# Fitting an antibody to bacterial acylphosphatase

How does an antibody grip a surface where aromatic rings sit beside charged side chains and exposed backbone? This site on a bacterial acylphosphatase asks a binder to cover the greasy parts while supplying partners for the polar groups it takes away from water.

The target sequence: MEKWHYLIKGKVQGVGFRWYVLNIARRIGISGWVKNLPDGRVEIVAESEPEQLELFTENIKKGHLGQNIYQINIEKAPATGKFKDFNISFS

The starting antibody Fv: VH: EVTLKESGPALVKPTQTLTLTCTFSGFSQLASNEALGWIRQPPGKALEWLANIARDDEKDYNPSLKNRLTISKDTSKNQVVLTMTNMDPVDTATYYCARANSLAIGVWGQGTMVTVSS VL: DIQMTQSPSSLSASVGDRVTITCLASEDILGYLAWYQQKPGKAPKLLIYAADTLESGVPSRFSGSGSGTDYTLTISSLQPEDFATYYCQQTLLFPLTFGGGTKVEIK

In silico complex, binder last:
């Protein structure tokens, strides 16, 4: 189990991107959250097996809103086990 | 029990601005994956999504109507407001307020009929 | 935009018949599809979400199936109260889009 921390730059706010990420995460079974940042980026924290996290990332990139992504930065760490489900966060 | 009720003018003249208010009850705050929004239905025709507003006020609009639509909410008044500029007879429809999540629209208002004519 | 094509546009059937309504998406919607029932003069009512999950309180004669681009609503034994128009909707991407509707008339 790993934890992947995403920072996504692009036209990713005001286009339904958080719902898009949420739907992909729940279909695959990813735990964590997605939120909008004040600077216009989107932040994702995702925990699962590395194979499922690769699939999650590929689905985000190749889906309809993938063309809205200009840059995606991913930092990987061991999973914390803190998340039961995947949700949109506002904190 | 969650309820949504639309209010606004039944008749609008072409070029005027329509303002619709949805008053909601039975909840105080949207869940993180929920939104309030508006859908319309011209008489005898299919449903058309107009706009959503999320818990954090992120707004999403139907791009075919984006330049004409403004959505806002005031949780202290339990209201969601839609403004639509430059009304035309083709905009004659029943307008529904709704509460949705990422899977479906679970709660619909009763709808309010808006006729656009001279 | 994801276009939703619904067929047939209308049908007539007898009480007790099995009714099938189809919905085609212009691209893969990953099972993010809802079905609604609308009776004349009323707001739509959610029947099914996530392609195949029945909303609470919806009779078990309603079922949904499908994947990818092809989805189906089935009424296993049509009842008089099922006279209505049925709509599919994709919930994957904005703009949210609906099928054109299927009017079910009971003979």
């Amino acid at each position: 189990m790993e934890k992947w921390h995403y920072l996504i730059k692009g036209k990713v706010q005001g286009v339904g991107f958080r719902w898009y990420v949420l739907n992909i995460a729940r279909r695959i079974g990813i735990s964590g959250w997605v939120k909008n940042l004040p600077d216009g980026r989107v932040e994702i924290v995702a925990e699962s097996e590395p194979e499922q996290l690769e699939l999650f990332t590929e689905n985000i990139k190749k889906g309809h809103l993938g063309q809205n992504i200009y840059q995606i930065n991913i930092e990987k760490a061991p999973a914390t086990g803190k998340f039961k489900d995947f949700n949109i966060s506002f904190s | 029990e969650v309820t949504l009720k639309e209010s606004g003018p039944a008749l609008v003249k072409p070029t005027q601005t329509l303002t619709l208010t949805c008053t909601f009850s039975g909840f105080s705050q949207l869940a993180s994956n929920e939104a309030l929004g508006w859908i319309r239905q011209p008489p005898g025709k299919a449903l058309e999504w107009l706009a959503n507003i999320a818990r954090d006020d992120e707004k999403d609009y139907n791009p075919s109507l984006k330049n004409r639509l403004t959505i806002s909410k005031d949780t202290s008044k339990n209201q969601v407001v839609l403004t639509m500029t430059n009304m035309d007879p083709v905009d004659t429809a029943t307008y529904y307020c709704a509460r949705a999540n990422s899977l479906a629209i679970g709660v619909w208002g009763q709808g309010t009929m808006v006729t656009v004519s001279s | 935009d994801i276009q939703m094509t619904q067929s047939p546009s209308s049908l007539s059937a007898s009480v007790g018949d099995r009714v099938t309504i189809t919905c085609l998406a212009s691209e893969d919607i990953l099972g993010y599809l809802a079905w609604y029932q609308q009776k004349p003069g009323k707001a739509p009512k959610l029947l099914i979400y996530a392609a195949d999950t029945l909303e609470s309180g919806v009779p078990s004669r309603f079922s949904g199936s499908g994947s990818g681009t092809d989805y189906t609503l089935t009424i296993s034994s049509l009842q008089p109260e099922d006279f209505a128009t049925y709509y599919c909707q994709q919930t994957l991407l904005f703009p949210l889009t609906f099928g054109g509707g299927t009017k079910v008339e009971i003979k």

Numbering is sequential along each chain. All structures and binding effects here come from computation rather than measurement, and may be mistaken.

At the start, heavy-chain CDR-H2 forms salt bridges with target Arg18, while CDR-H3 and CDR-L3 meet around the target's helical Trp19 and Asn23. Each variant is built on the best design so far and compared with it.

## Light-chain F94I

Light-chain Phe94, in CDR-L3, rests against target Gly16 and Trp19. Can isoleucine do the same job?

The modelled interface deteriorates sharply, and no reliable binding arrangement emerges. Hydrophobicity alone seems insufficient: a flat ring probably fits against glycine and tryptophan better than a branched chain does.

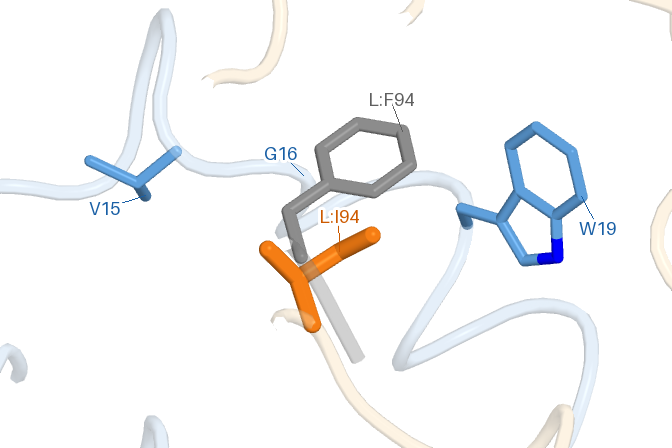
Light-chain F94I, with the old side chain gray, the new one orange, and target Val15, Gly16 and Trp19 blue. Throughout, dashed lines are the polar contacts of just the one model drawn; the description keeps to bonds found in a majority of the models.

## Heavy-chain N101W

Heavy-chain Asn101, in CDR-H3, only grazes target Trp19. What does a much larger tryptophan do here?

It makes the modelled interface deteriorate. The new ring hardly reaches Trp19 either, while heavy-chain Asn33 and Ser102 lose contacts with that residue and heavy-chain Ser32 loses its hydrogen bond to target Ile88. In this setting, the bulk may displace its neighbours.

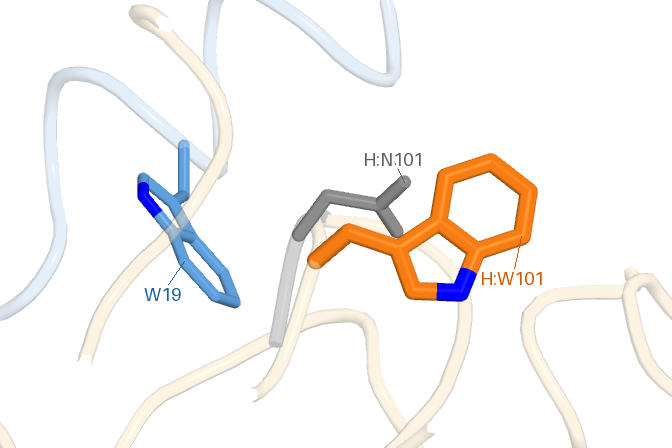
Heavy-chain N101W beside target Trp19.

## Light-chain L96W

Light-chain Leu96, in CDR-L3, also lies at the fringe of target Trp19. How does tryptophan fare from this side?

The modelled interface deteriorates severely, and the antibody cannot be placed with confidence. There may be too little room for a double ring. The starting design remains the best so far.

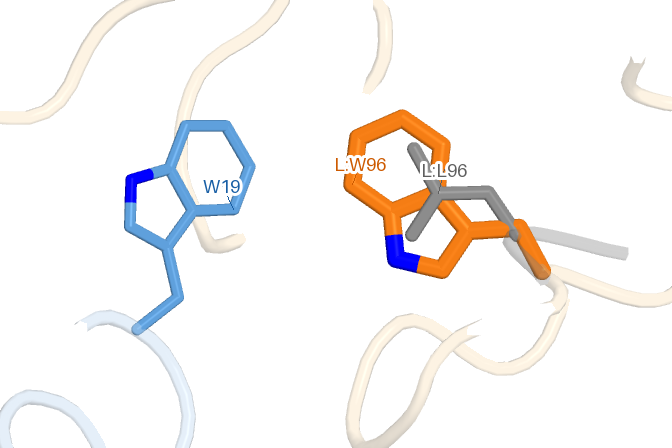
Light-chain L96W beside target Trp19.

## Heavy-chain S102T

Heavy-chain Ser102, in CDR-H3, touches target Trp19 and hydrogen-bonds to Asn23. How much can threonine's extra methyl group matter?

The modelled interface improves greatly, and S102T is carried forward. Thr102 nestles against target Trp19, Leu22 and Asn23. Serine's hydrogen bond and one from heavy-chain Asn33 disappear, but the backbones of light-chain Thr91 and Leu92 gain bonds to target Trp19 and Asn23, respectively. The methyl probably fills a gap and helps seat both chains on the helix.

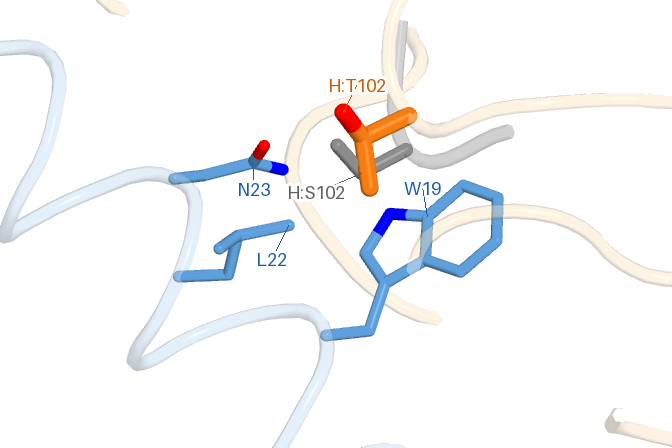
Heavy-chain S102T with target Trp19, Leu22 and Asn23.

## Heavy-chain S32N/E58A

Heavy-chain Ser32, in CDR-H1, lies against target Ile88 and Phe90. Heavy-chain Glu58, in CDR-H2, forms a salt bridge with target Arg18 and hydrogen-bonds to Asn36 and the Gly14 backbone. What happens when they become asparagine and alanine?

A steep deterioration of the modelled interface follows, leaving no dependable structure. Alanine cannot supply glutamate's polar network, which is a plausible cause, but the two mutations are not separated.

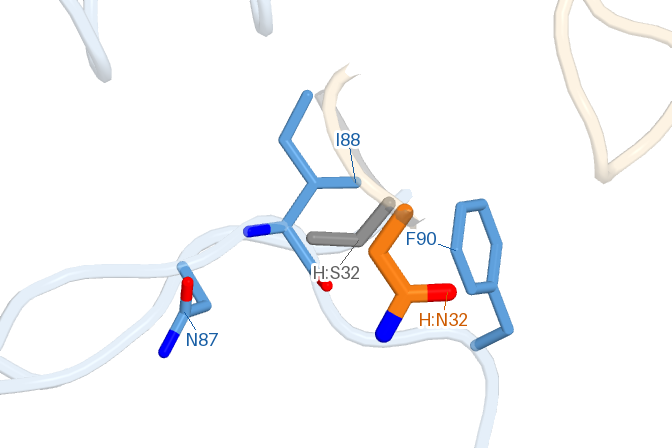
Heavy-chain S32N, laid onto the earlier design's pose, with target Asn87, Ile88 and Phe90.

## Heavy-chain D60M / light-chain F94H

Heavy-chain Asp60, in CDR-H2, hydrogen-bonds to the backbone of target Val15 and Gly16, and light-chain Phe94 covers target Gly16 and Trp19. What comes of placing methionine and histidine there?

The modelled interface improves, and both mutations stay. Met60 trades those hydrogen bonds for packing on the same residues, His94 preserves the ring contacts, and the light-chain Asp1 backbone gains a bond to target His64. Removing a charge or adding a more polar ring could help; this variant alone cannot say which.

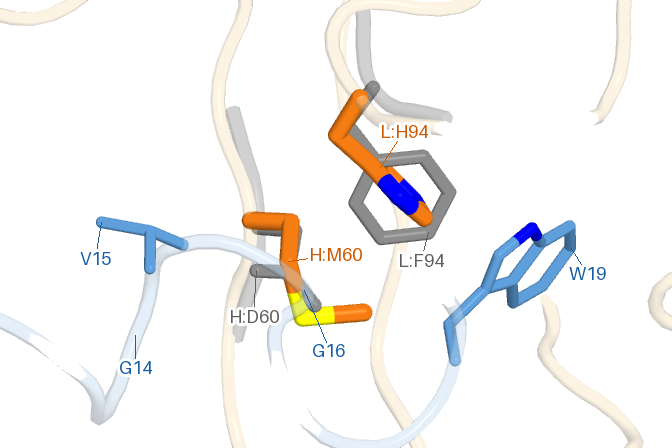
Light-chain F94H and heavy-chain D60M with target Gly14, Val15, Gly16 and Trp19.

## Heavy-chain S32Y

Heavy-chain Ser32 faces the hydrophobic target residues Ile88 and Phe90. Would tyrosine suit them?

Here the modelled interface deteriorates drastically, with no trustworthy placement of the antibody. Both variants that enlarge this serine fare badly, suggesting that space is tight.

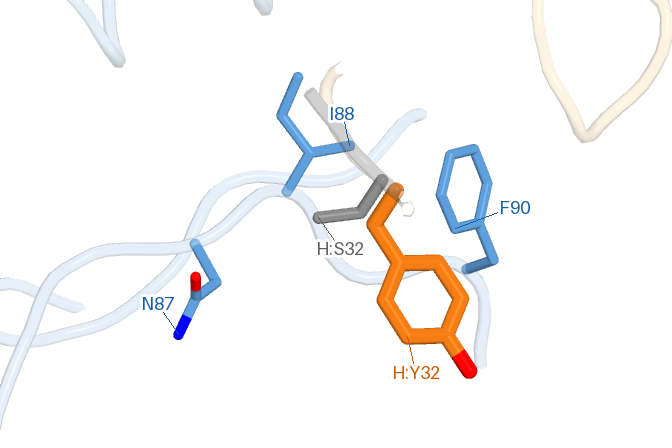
Heavy-chain S32Y with target Asn87, Ile88 and Phe90.

## Light-chain L92Y

Light-chain Leu92, in CDR-L3, hydrogen-bonds to target Asn23 through its backbone. Does a tyrosine side chain change matters?

The modelled interface holds about level, so leucine stays. Tyr92 keeps the bond and adds contact with target Tyr20, Asn23 and Ile24. The backbone bond, available to either residue, may be what counts.

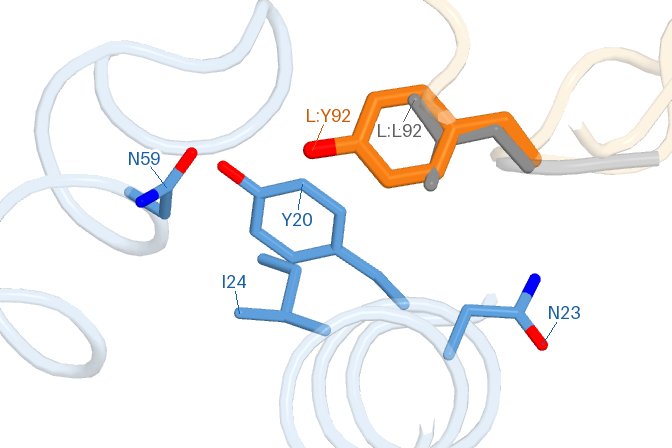
Light-chain L92Y with target Tyr20, Asn23, Ile24 and Asn59.

## Heavy-chain N101V / light-chain L30I

Heavy-chain Asn101 skims target Trp19, and the backbone of light-chain Leu30, in CDR-L1, bonds to target Arg27. What do valine and isoleucine bring?

Together they make the modelled interface deteriorate sharply. Val101 remains peripheral, and Ile30 keeps its bond while adding contact with target Ile24 and Arg27. However, heavy-chain Thr102 loses a hydrogen bond to target Asn23. Branching close to the backbone may disturb a loop, though neither mutation can be singled out.

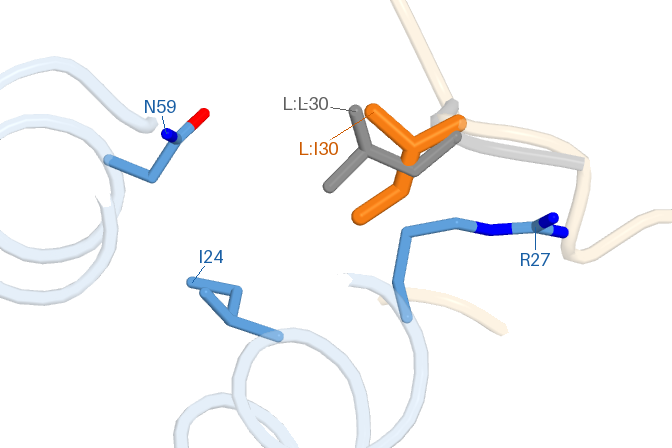
Light-chain L30I with target Ile24, Arg27 and Asn59.

## Light-chain L93G

Light-chain Leu93, in CDR-L3, leans on target Tyr20 and His64. What if glycine takes its place?

The modelled interface improves, and L93G joins the best design so far. Gly93 itself only brushes target Trp19 and His64. Yet His64 gains contact with light-chain Ile2 and exchanges its bond to light-chain Asp1 for one to the light-chain His94 backbone. The heavy-chain Thr102 backbone also gains a bond to target Asn23. Glycine's small size or flexibility probably lets its neighbours settle closer.

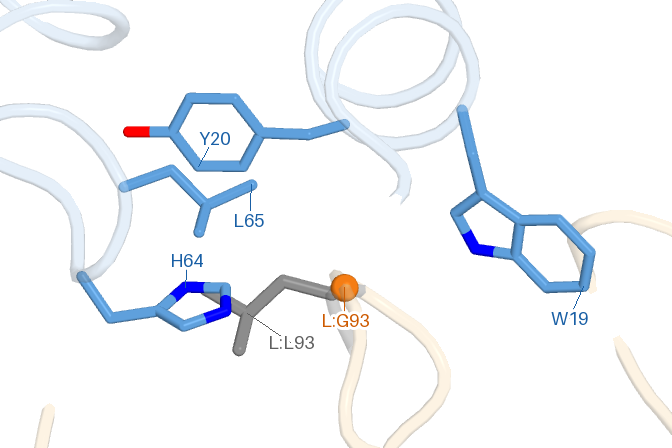
Light-chain L93G with target Trp19, Tyr20, His64 and Leu65.

## Light-chain H94F

Light-chain His94 now touches target Gly16 and Trp19, and its backbone bonds to target His64. How does the original phenylalanine compare?

With it, the modelled interface deteriorates greatly. Phe94 retains all those contacts, but light-chain Tyr32 loses its hold on target Arg27, and heavy-chain Thr102 loses its backbone bond to target Asn23. Histidine is therefore favoured in this setting, perhaps because its smaller, polar ring lets the other loops sit better.

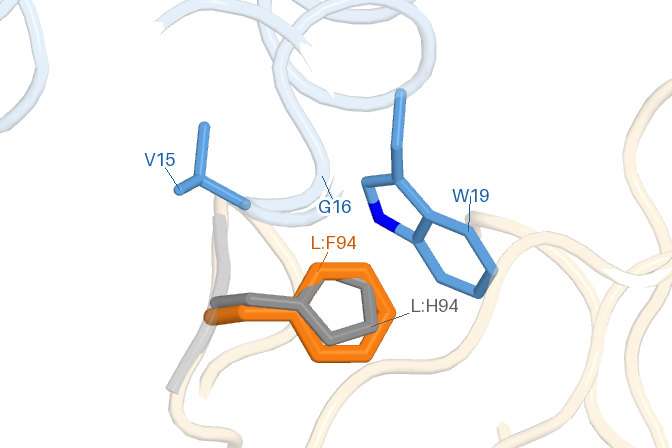
Light-chain H94F with target Val15, Gly16 and Trp19.

## Heavy-chain M60Q

Heavy-chain Met60 lies across target Val15 and Gly16. Is glutamine, similar in length but polar, an equivalent?

The modelled interface deteriorates, although Gln60 touches the same residues. Its amide may pay a price for leaving water without finding a hydrogen-bond partner.

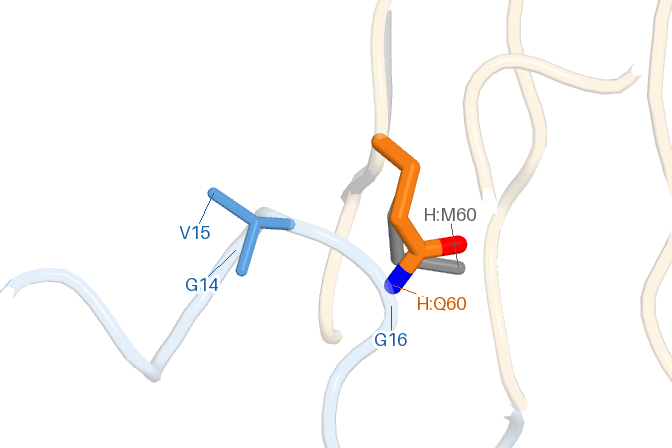
Heavy-chain M60Q with target Gly14, Val15 and Gly16.

## Light-chain L30M

Light-chain Leu30 holds target Arg27 through its backbone. What does flexible methionine offer?

The modelled interface is essentially unchanged, and leucine is retained. Met30 keeps the bond and packs against target Ile24 and Arg27, while light-chain Tyr32 loses its bond to the Arg27 backbone. Gain and loss may cancel.

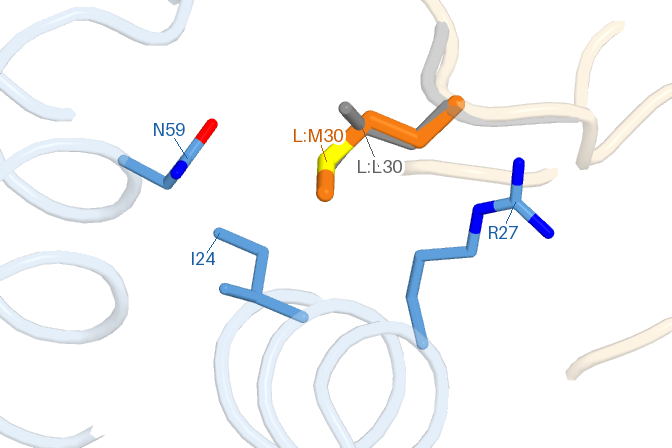
Light-chain L30M with target Ile24, Arg27 and Asn59.

## Heavy-chain M60S

What if heavy-chain Met60, covering target Val15 and Gly16, shrinks to serine?

The modelled interface neither improves nor deteriorates appreciably, so methionine stays. Ser60 scarcely reaches target Gly14, Val15 and Gly16, which suggests that methionine's packing is dispensable. Serine may be short enough to avoid the burial cost proposed for glutamine.

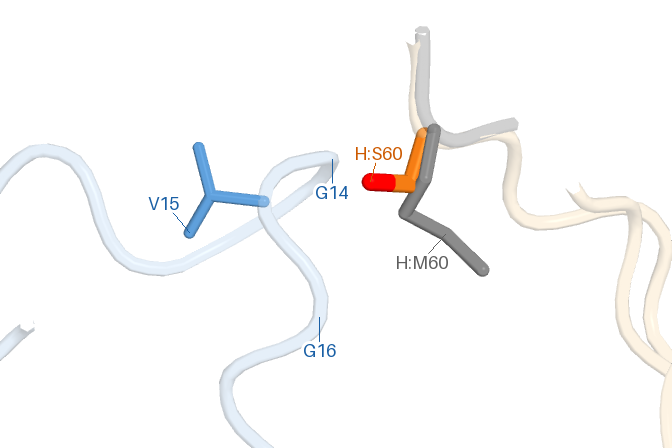
Heavy-chain M60S with target Gly14, Val15 and Gly16.

## Heavy-chain N101W in a different background

Heavy-chain Asn101 still makes only glancing contact with target Trp19. How does tryptophan behave now that its surroundings have changed?

This time the modelled interface stays about even, and asparagine is kept. Trp101 remains marginal, and heavy-chain Thr102 loses its hydrogen bonds to target Asn23. The contacts do not explain why that loss is tolerated here.

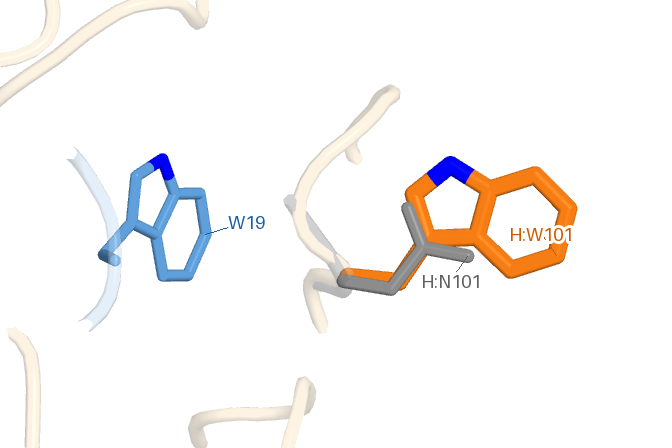
Heavy-chain N101W next to target Trp19.

## What this target asks of a binder

The best design overall carries heavy-chain D60M/S102T and light-chain L93G/F94H. Its modelled interface is confidently predicted and greatly improved over the start.

Its sequence: VH: EVTLKESGPALVKPTQTLTLTCTFSGFSQLASNEALGWIRQPPGKALEWLANIARDDEKMYNPSLKNRLTISKDTSKNQVVLTMTNMDPVDTATYYCARANTLAIGVWGQGTMVTVSS VL: DIQMTQSPSSLSASVGDRVTITCLASEDILGYLAWYQQKPGKAPKLLIYAADTLESGVPSRFSGSGSGTDYTLTISSLQPEDFATYYCQQTLGHPLTFGGGTKVEIK

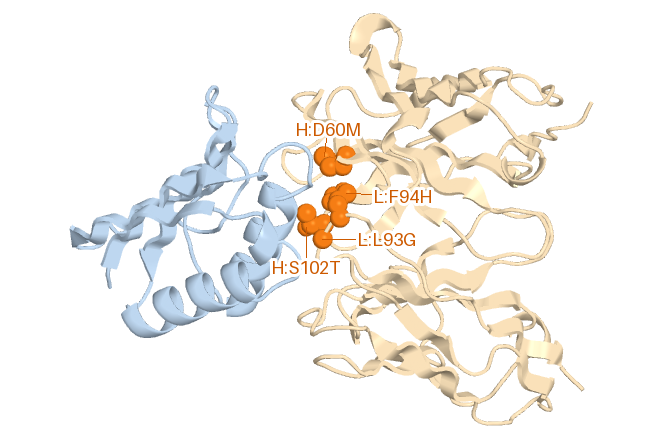
The final complex, with the target pale blue, the antibody pale orange and the mutated side chains as orange spheres.

The predictions favour a close fit around target Trp19 and Asn23: threonine at heavy-chain 102, glycine at light-chain 93, histidine at light-chain 94, and hydrogen bonds from the CDR-L3 backbone. On the flanks, the favoured design keeps acidic heavy-chain Asp56 and Glu58 at target Arg18, small heavy-chain Ser32 at target Ile88 and Phe90, and light-chain Tyr32 at target Asn23 and Arg27. Heavy-chain 60 accepts methionine or serine more readily than glutamine.

They disfavour large rings at heavy-chain 32 and light-chain 96, and isoleucine or phenylalanine at light-chain 94. Extra bulk at heavy-chain 101 and extra packing at light-chain 30 or 92 bring no predicted gain. This surface appears to reward compact side chains that leave the backbone free to make its hydrogen bonds.